Engineer: The target is the ribonuclease P protein component from Bifidobacteriaceae: MERLKNHREFVAVLKRRRRVSDADIVLHYVVRTPSTPTGAAPARRLGLAVSKSVGNAVVRNTVKRRFRVLAHRYEHELPADCDIVLRAKPGAAHASFQSLEAQIQALFRAVMRKSEQS

The starting binder is a nanobody, numbered sequentially along its chain: EVQLVESGGGLVQPGRSLTLSCAASGSISEIFFMGWYRQAPGKQRELVAAIFSDETFYADSVKGRFTISRDNAKNSIYLQMNSLRPEDTALYYCARFEFGDSFYEYWGQGTQVTVSS

Folding the sequences together gives this model.
Amino acid sequence: MERLKNHREFVAVLKRRRRVSDADIVLHYVVRTPSTPTGAAPARRLGLAVSKSVGNAVVRNTVKRRFRVLAHRYEHELPADCDIVLRAKPGAAHASFQSLEAQIQALFRAVMRKSEQS
Amino acid sequence: EVQLVESGGGLVQPGRSLTLSCAASGSISEIFFMGWYRQAPGKQRELVAAIFSDETFYADSVKGRFTISRDNAKNSIYLQMNSLRPEDTALYYCARFEFGDSFYEYWGQGTQVTVSS
């Protein structure tokens, strides 16, 4: 799973205001149409948003690492051509890895379902 | 509503340094970008540096010379500008983009930076 590289890519995802949420995670997303004549190859790209309300630098880096591992593990459940931002709620600092895993899987499946309804 | 107050601009010689600061006040969203943009006469406004969570972003033209930093206690960001060049001459704006229930875009009035020999 590729990473969002610059602030414009992050702003573009967040500005769309498409989101799904669970107990400790909000997922913001943009899904691109496969038939769009852009010439760009499809890619799944990930941004992370873990504010200081989640904890100190050590805590925030732990949450970010868990999100990267889980997003990579389950990226196949997302549409092939999308940008996502995983935003931690404060409770993410205290959630178990298994709880975050279940939440990320559920959120990725929700994005796929919403993309199929359009 | 958020208010942004910039300071630190001025006239300096090439190779010198300046520090810009921007303090934000008012209602605060949990998710936001905050950073610096600049606009030279006859050019489009461009990103200089920004912070989003722990991620920093820099324009290629300023990498290695400029450093953005954040003081959460003061709800402020700073731009340390080293090795200034005449090409850095511009009006520098503090900006904050908030992504709560609605998107909000806040801009300061700008502070002039002039680099001339």

Analyst: Every structure and outcome here is a computed prediction, and none is a laboratory measurement.

Engineer: What happens when the binder takes F33N and F103L together?

Analyst: The pair underperforms the starting design in silico. In CDR1, F33 rests against the target's H7, F10 and V11, while F103 in CDR3 lies along the target's K15. The mutant cannot be placed reliably, so its contacts are unknown. Removing both rings probably costs nonpolar contact, but neither mutation can be blamed alone.

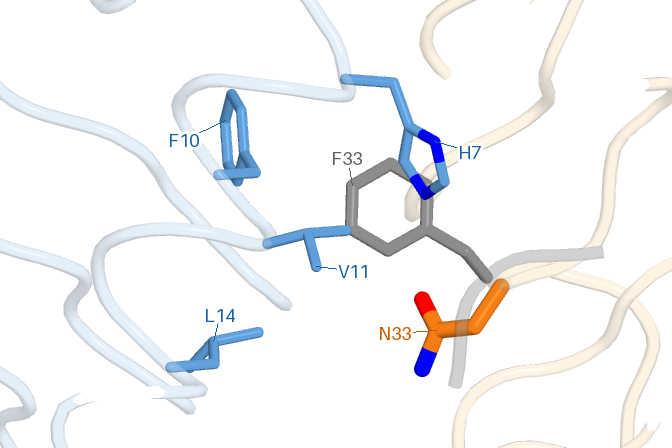
F33N is shown with the old side chain in gray, the new one in orange, and target residues H7, F10, V11 and L14 in blue. In every panel, a dashed line is a polar contact in that particular model; the text follows the consensus of the predictions, so the two can differ.

Engineer: How about I31F with F52I?

Analyst: This is predicted to impair binding, so the starting design stays. The binder's I31 touches the target's L14 and R87, and F52 in CDR2 covers a hydrophobic patch formed by the target's F10, L14 and A49. With no dependable pose for the mutant, this design alone cannot show which change matters.

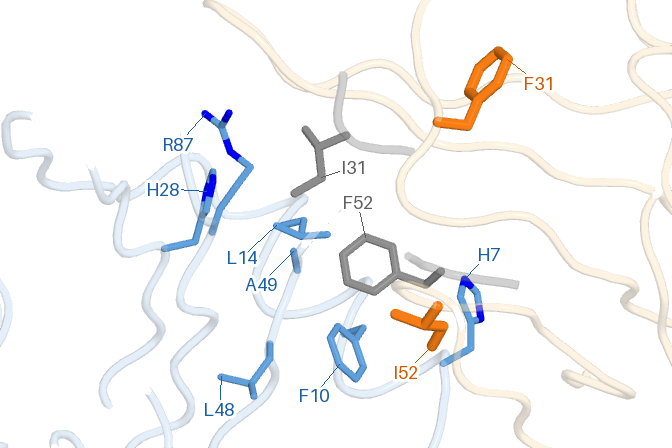
I31F and F52I appear with target residues including F10, L14, H28, A49 and R87.

Engineer: And I31F by itself?

Analyst: The modelled interaction gets stronger, making this the best design so far. F31 keeps the contacts with the target's L14 and R87 and also reaches its H28, although the binder's F99 loses touch with the target's V11. The larger ring seems to cover surface that isoleucine leaves open. This also points to F52I as the liability in the previous pair.

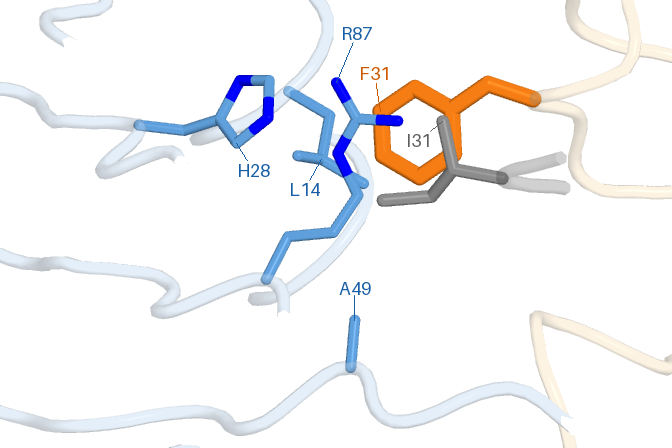
I31F is drawn beside the target's L14, H28, A49 and R87.

Engineer: With F31 carried forward, what does F52V do?

Analyst: It brings a large predicted loss. The ring that meets the target's F10, L14 and A49 is gone, and no trustworthy arrangement emerges. Valine is still hydrophobic, but it is short and branches next to the backbone, so it probably cannot reach across that patch.

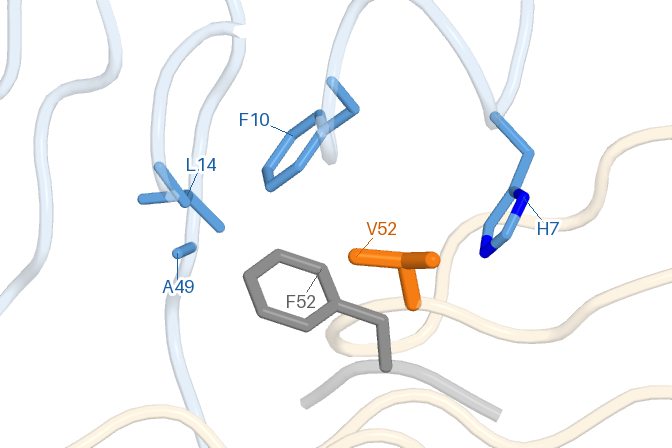
F52V is shown with the target's H7, F10, L14 and A49.

Engineer: What about F99M, in CDR3?

Analyst: It underperforms the best design so far in silico. F99 leans on the target's L14, and where methionine would sit is uncertain. A flexible nonpolar chain may be a poor substitute for a flat, rigid ring here.

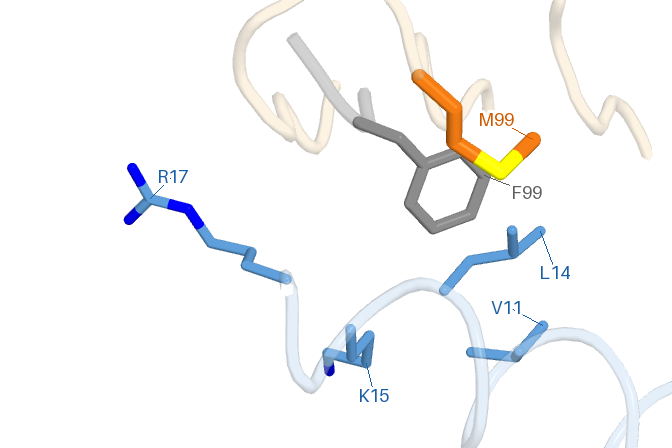
F99M appears among target residues V11, L14, K15 and R17.

Engineer: And F99R at the same position?

Analyst: The modelled interaction gets much weaker, and the binder's placement is unresolved. The mutation trades a hydrophobic partner for the target's L14 for a positive charge near its K15 and R17. Lost nonpolar contact and charge repulsion could both contribute.

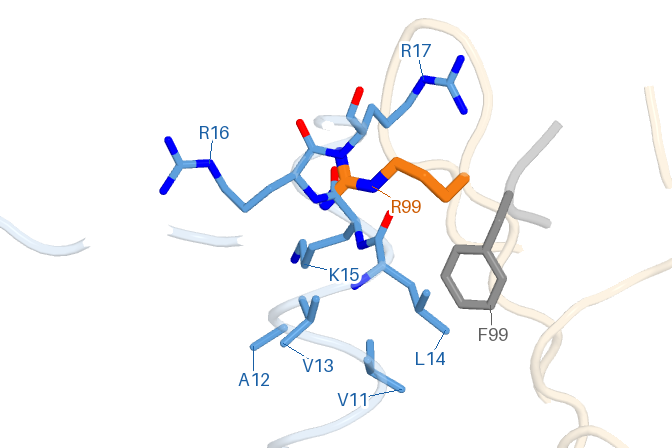
F99R is laid onto the earlier design's pose, beside the target's V11 through R17.

Engineer: How does D54K fare in CDR2?

Analyst: It is predicted to destabilize the complex severely. D54 forms salt bridges with R60 and K64 on a target helix. The mutant's contacts cannot be read with confidence, but reversing the charge would turn attraction to those basic residues into repulsion, which is the likely cause.

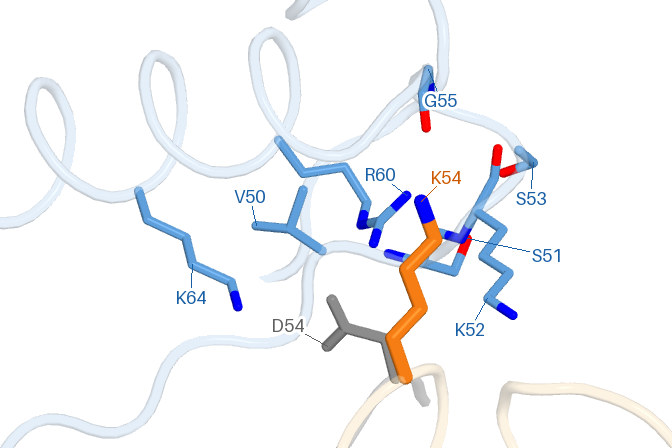
D54K is overlaid on the earlier design's pose, with target residues including K52, R60 and K64.

Engineer: What does F52G give?

Analyst: A large predicted loss, with no settled pose. Glycine leaves no side chain to cover the target's F10, L14 and A49, and it may loosen the CDR2 loop too. Together with valine, it suggests that this position needs a hydrophobic group with enough reach.

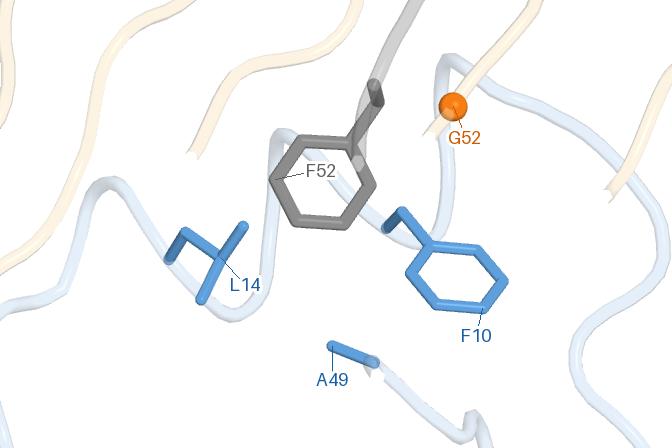
F52G is drawn with the target's F10, L14 and A49.

Engineer: Suppose S53K and D101E are combined.

Analyst: That design falls far behind in silico. The binder's S53 touches the target's A49 and hydrogen bonds to the backbone of its S51, while the binder's D101 makes a backbone hydrogen bond with the target's R17. Neither replacement can be located reliably. Lysine may be too long, or unwelcome on a basic surface, but its effect cannot be separated from that of D101E.

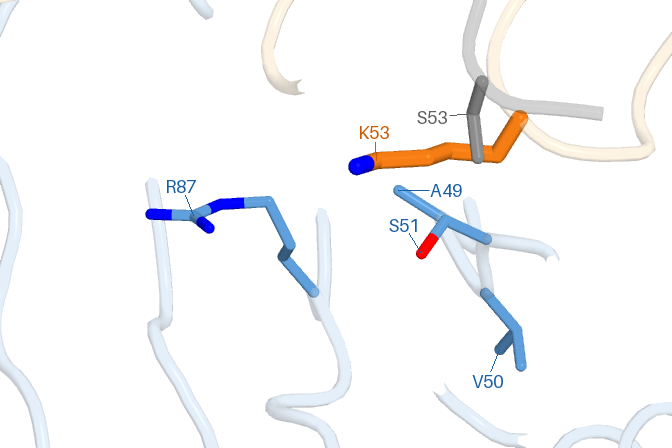
S53K is shown near the target's A49, V50, S51 and R87.

Engineer: What happens with F99Y?

Analyst: It is predicted to impair binding greatly. Tyrosine adds only a hydroxyl to the ring that meets the target's L14, yet no credible pose remains. Perhaps there is no room or hydrogen-bonding partner for that group. With methionine and arginine also behind, the position appears to prefer a plain nonpolar ring.

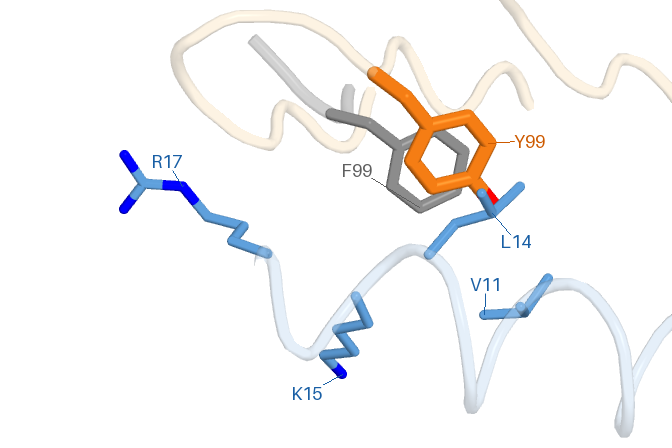
F99Y appears beside the target's V11, L14, K15 and R17.

Engineer: And G100Y, next door?

Analyst: The modelled interaction becomes far weaker. G100 only grazes the target's R17 and R19, and the mutant's position is unclear, so contacts explain little. Glycine may permit a loop shape or close approach that a bulky ring prevents.

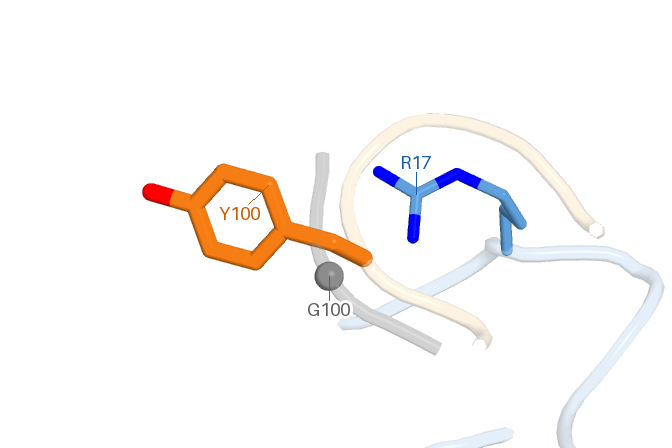
G100Y is laid onto the earlier design's pose, next to the target's R17.

Engineer: How does F103Y compare with the best design so far, which still carries only I31F?

Analyst: It outperforms that design in silico and is kept. F103 contacts the target's K15, whereas Y103 lies against both K15 and R17. A ring with a polar tip plausibly suits these long, charged side chains. Elsewhere, the binder's F31 reaches the target's A49, and framework Y37 gains a hydrogen bond to the target's H7. The binder's R70 also comes close to the target's K52, a potentially unfavorable pairing of like charges.

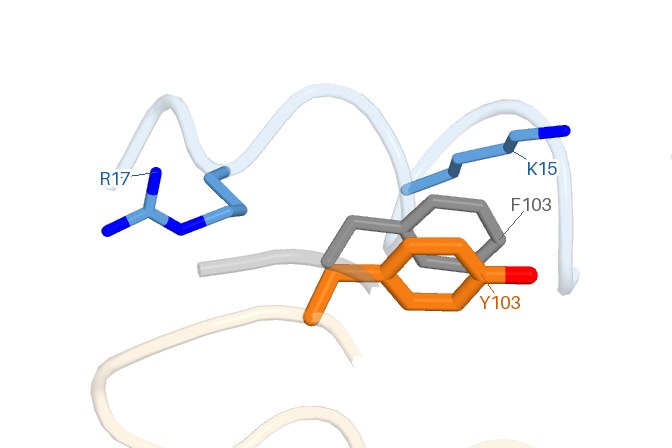
F103Y is drawn with the target's K15 and R17.

Engineer: From there, what does S53A do?

Analyst: It is predicted to stabilize the complex, and it carries forward. In the preceding design, S53 touches the target's A49 and hydrogen bonds to the backbone of its V50. Alanine keeps the first contact and gives up the bond. The binder's F31 slips off the target's A49, and the binder's R70 is no longer close to the target's K52. Relief of that repulsion might help, but the local contacts do not explain the gain.

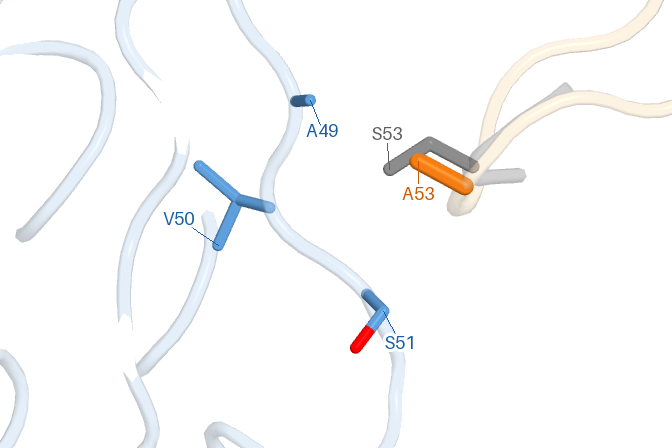
S53A is shown beside the target's A49, V50 and S51.

Engineer: What about A53T together with D101T?

Analyst: The pair yields a predicted gain and becomes the best design so far. T53 adds contact with the target's S51 to that with A49, and the binder's F31 returns to the target's A49. T101 retains the backbone hydrogen bond with the target's R17 but loses aspartate's salt bridge to its R19. Threonine may fill the space at binder position 53 better while staying compact, though the credit could belong to either mutation.

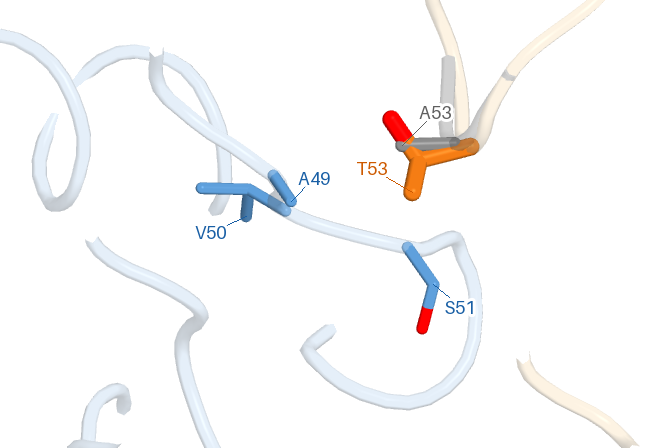
A53T appears with target residues A49, V50 and S51.

Engineer: How does E55N turn out?

Analyst: It is predicted to improve binding, so it stays. E55 forms a salt bridge with the target's K64, while N55 instead sits against the target's F10 and hydrogen bonds to the backbone of its L48. The binder's F31 again loses the target's A49. The shorter, neutral amide seems to fit closely enough to outweigh the lost charge pair, perhaps because the binder's D54 already engages that lysine.

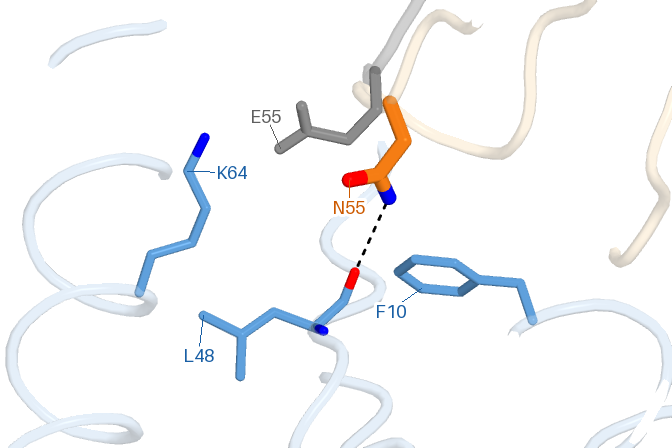
E55N is drawn among the target's F10, L48 and K64.

Engineer: And D54W?

Analyst: It underperforms by a wide margin in silico and is dropped. D54 makes salt bridges with the target's R60 and K64. Tryptophan lies against the target's K52 and R60 but cannot pair with their charges. The binder also shifts, and its F31 loses the target's H28. As with lysine at this position, losing the negative charge is the probable cost.

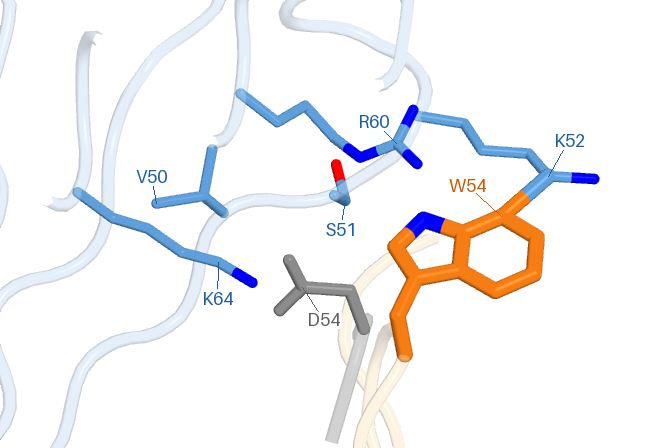
D54W is shown with the target's V50, S51, K52, R60 and K64.

Engineer: What does F52L do?

Analyst: The modelled interaction gets stronger, and the mutation is kept. L52 holds on to the target's F10 and L14 but gives up its A49. The binder's F31 now touches that alanine, and the binder's T53 gains a hydrogen bond to the backbone of the target's V50. Leucine branches farther from the backbone than valine or isoleucine, so it may still reach the patch while leaving its neighbors more room than phenylalanine does.

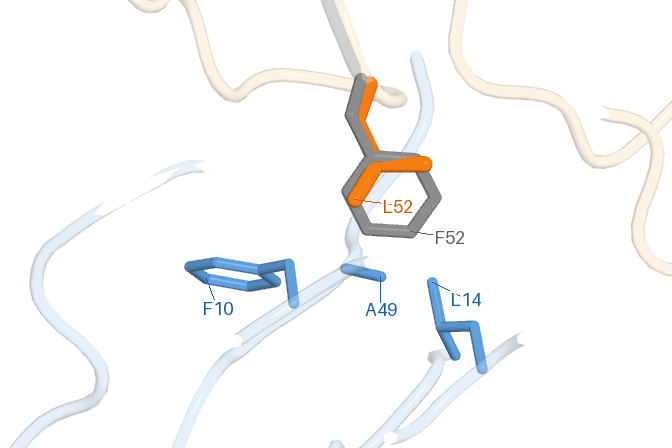
F52L appears beside the target's F10, L14 and A49.

Engineer: Which design is best overall?

Analyst: The one carrying I31F, F52L, S53T, E55N, D101T and F103Y. It far outperforms the starting design in silico, and its interface is predicted with confidence. Its sequence is: EVQLVESGGGLVQPGRSLTLSCAASGSISEFFFMGWYRQAPGKQRELVAAILTDNTFYADSVKGRFTISRDNAKNSIYLQMNSLRPEDTALYYCARFEFGTSYYEYWGQGTQVTVSS

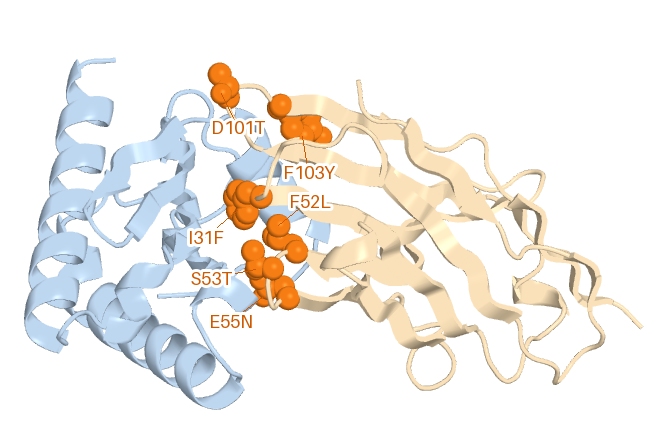
The whole final complex is shown with the target in pale blue, the binder in pale orange, and side chains that differ from the start as orange spheres.

Engineer: So what does this target want from a binder?

Analyst: The predictions favor hydrophobic cover for the target helix bearing H7, F10, V11 and L14, supplied by the binder's F31, F33, L47, L52, F57, F97 and F99. Shape appears to matter as much as hydrophobicity. Among the variants tried, phenylalanine does best at binder positions 31 and 99, and leucine at 52.

Around that core, they favor an acidic residue at binder position 54 to pair with the target's R60 and K64, flanked by compact T53 and N55, which hydrogen bond to the target's backbone. In CDR3, G100 and T101 make backbone hydrogen bonds with the target's R19 and R17, while the binder's Y103 lies along the target's K15 and R17. Not every salt bridge seems necessary, since the best design does without those from binder positions 55 and 101.

On the binder, the predictions argue against short side chains or branching next to the backbone at 52, a positive charge or bulky ring at 54, flexible or polar replacements at 99, and bulk at 100. Asparagine at 33, lysine at 53, glutamate at 101 and leucine at 103 are less certain liabilities, because each appears only alongside another mutation.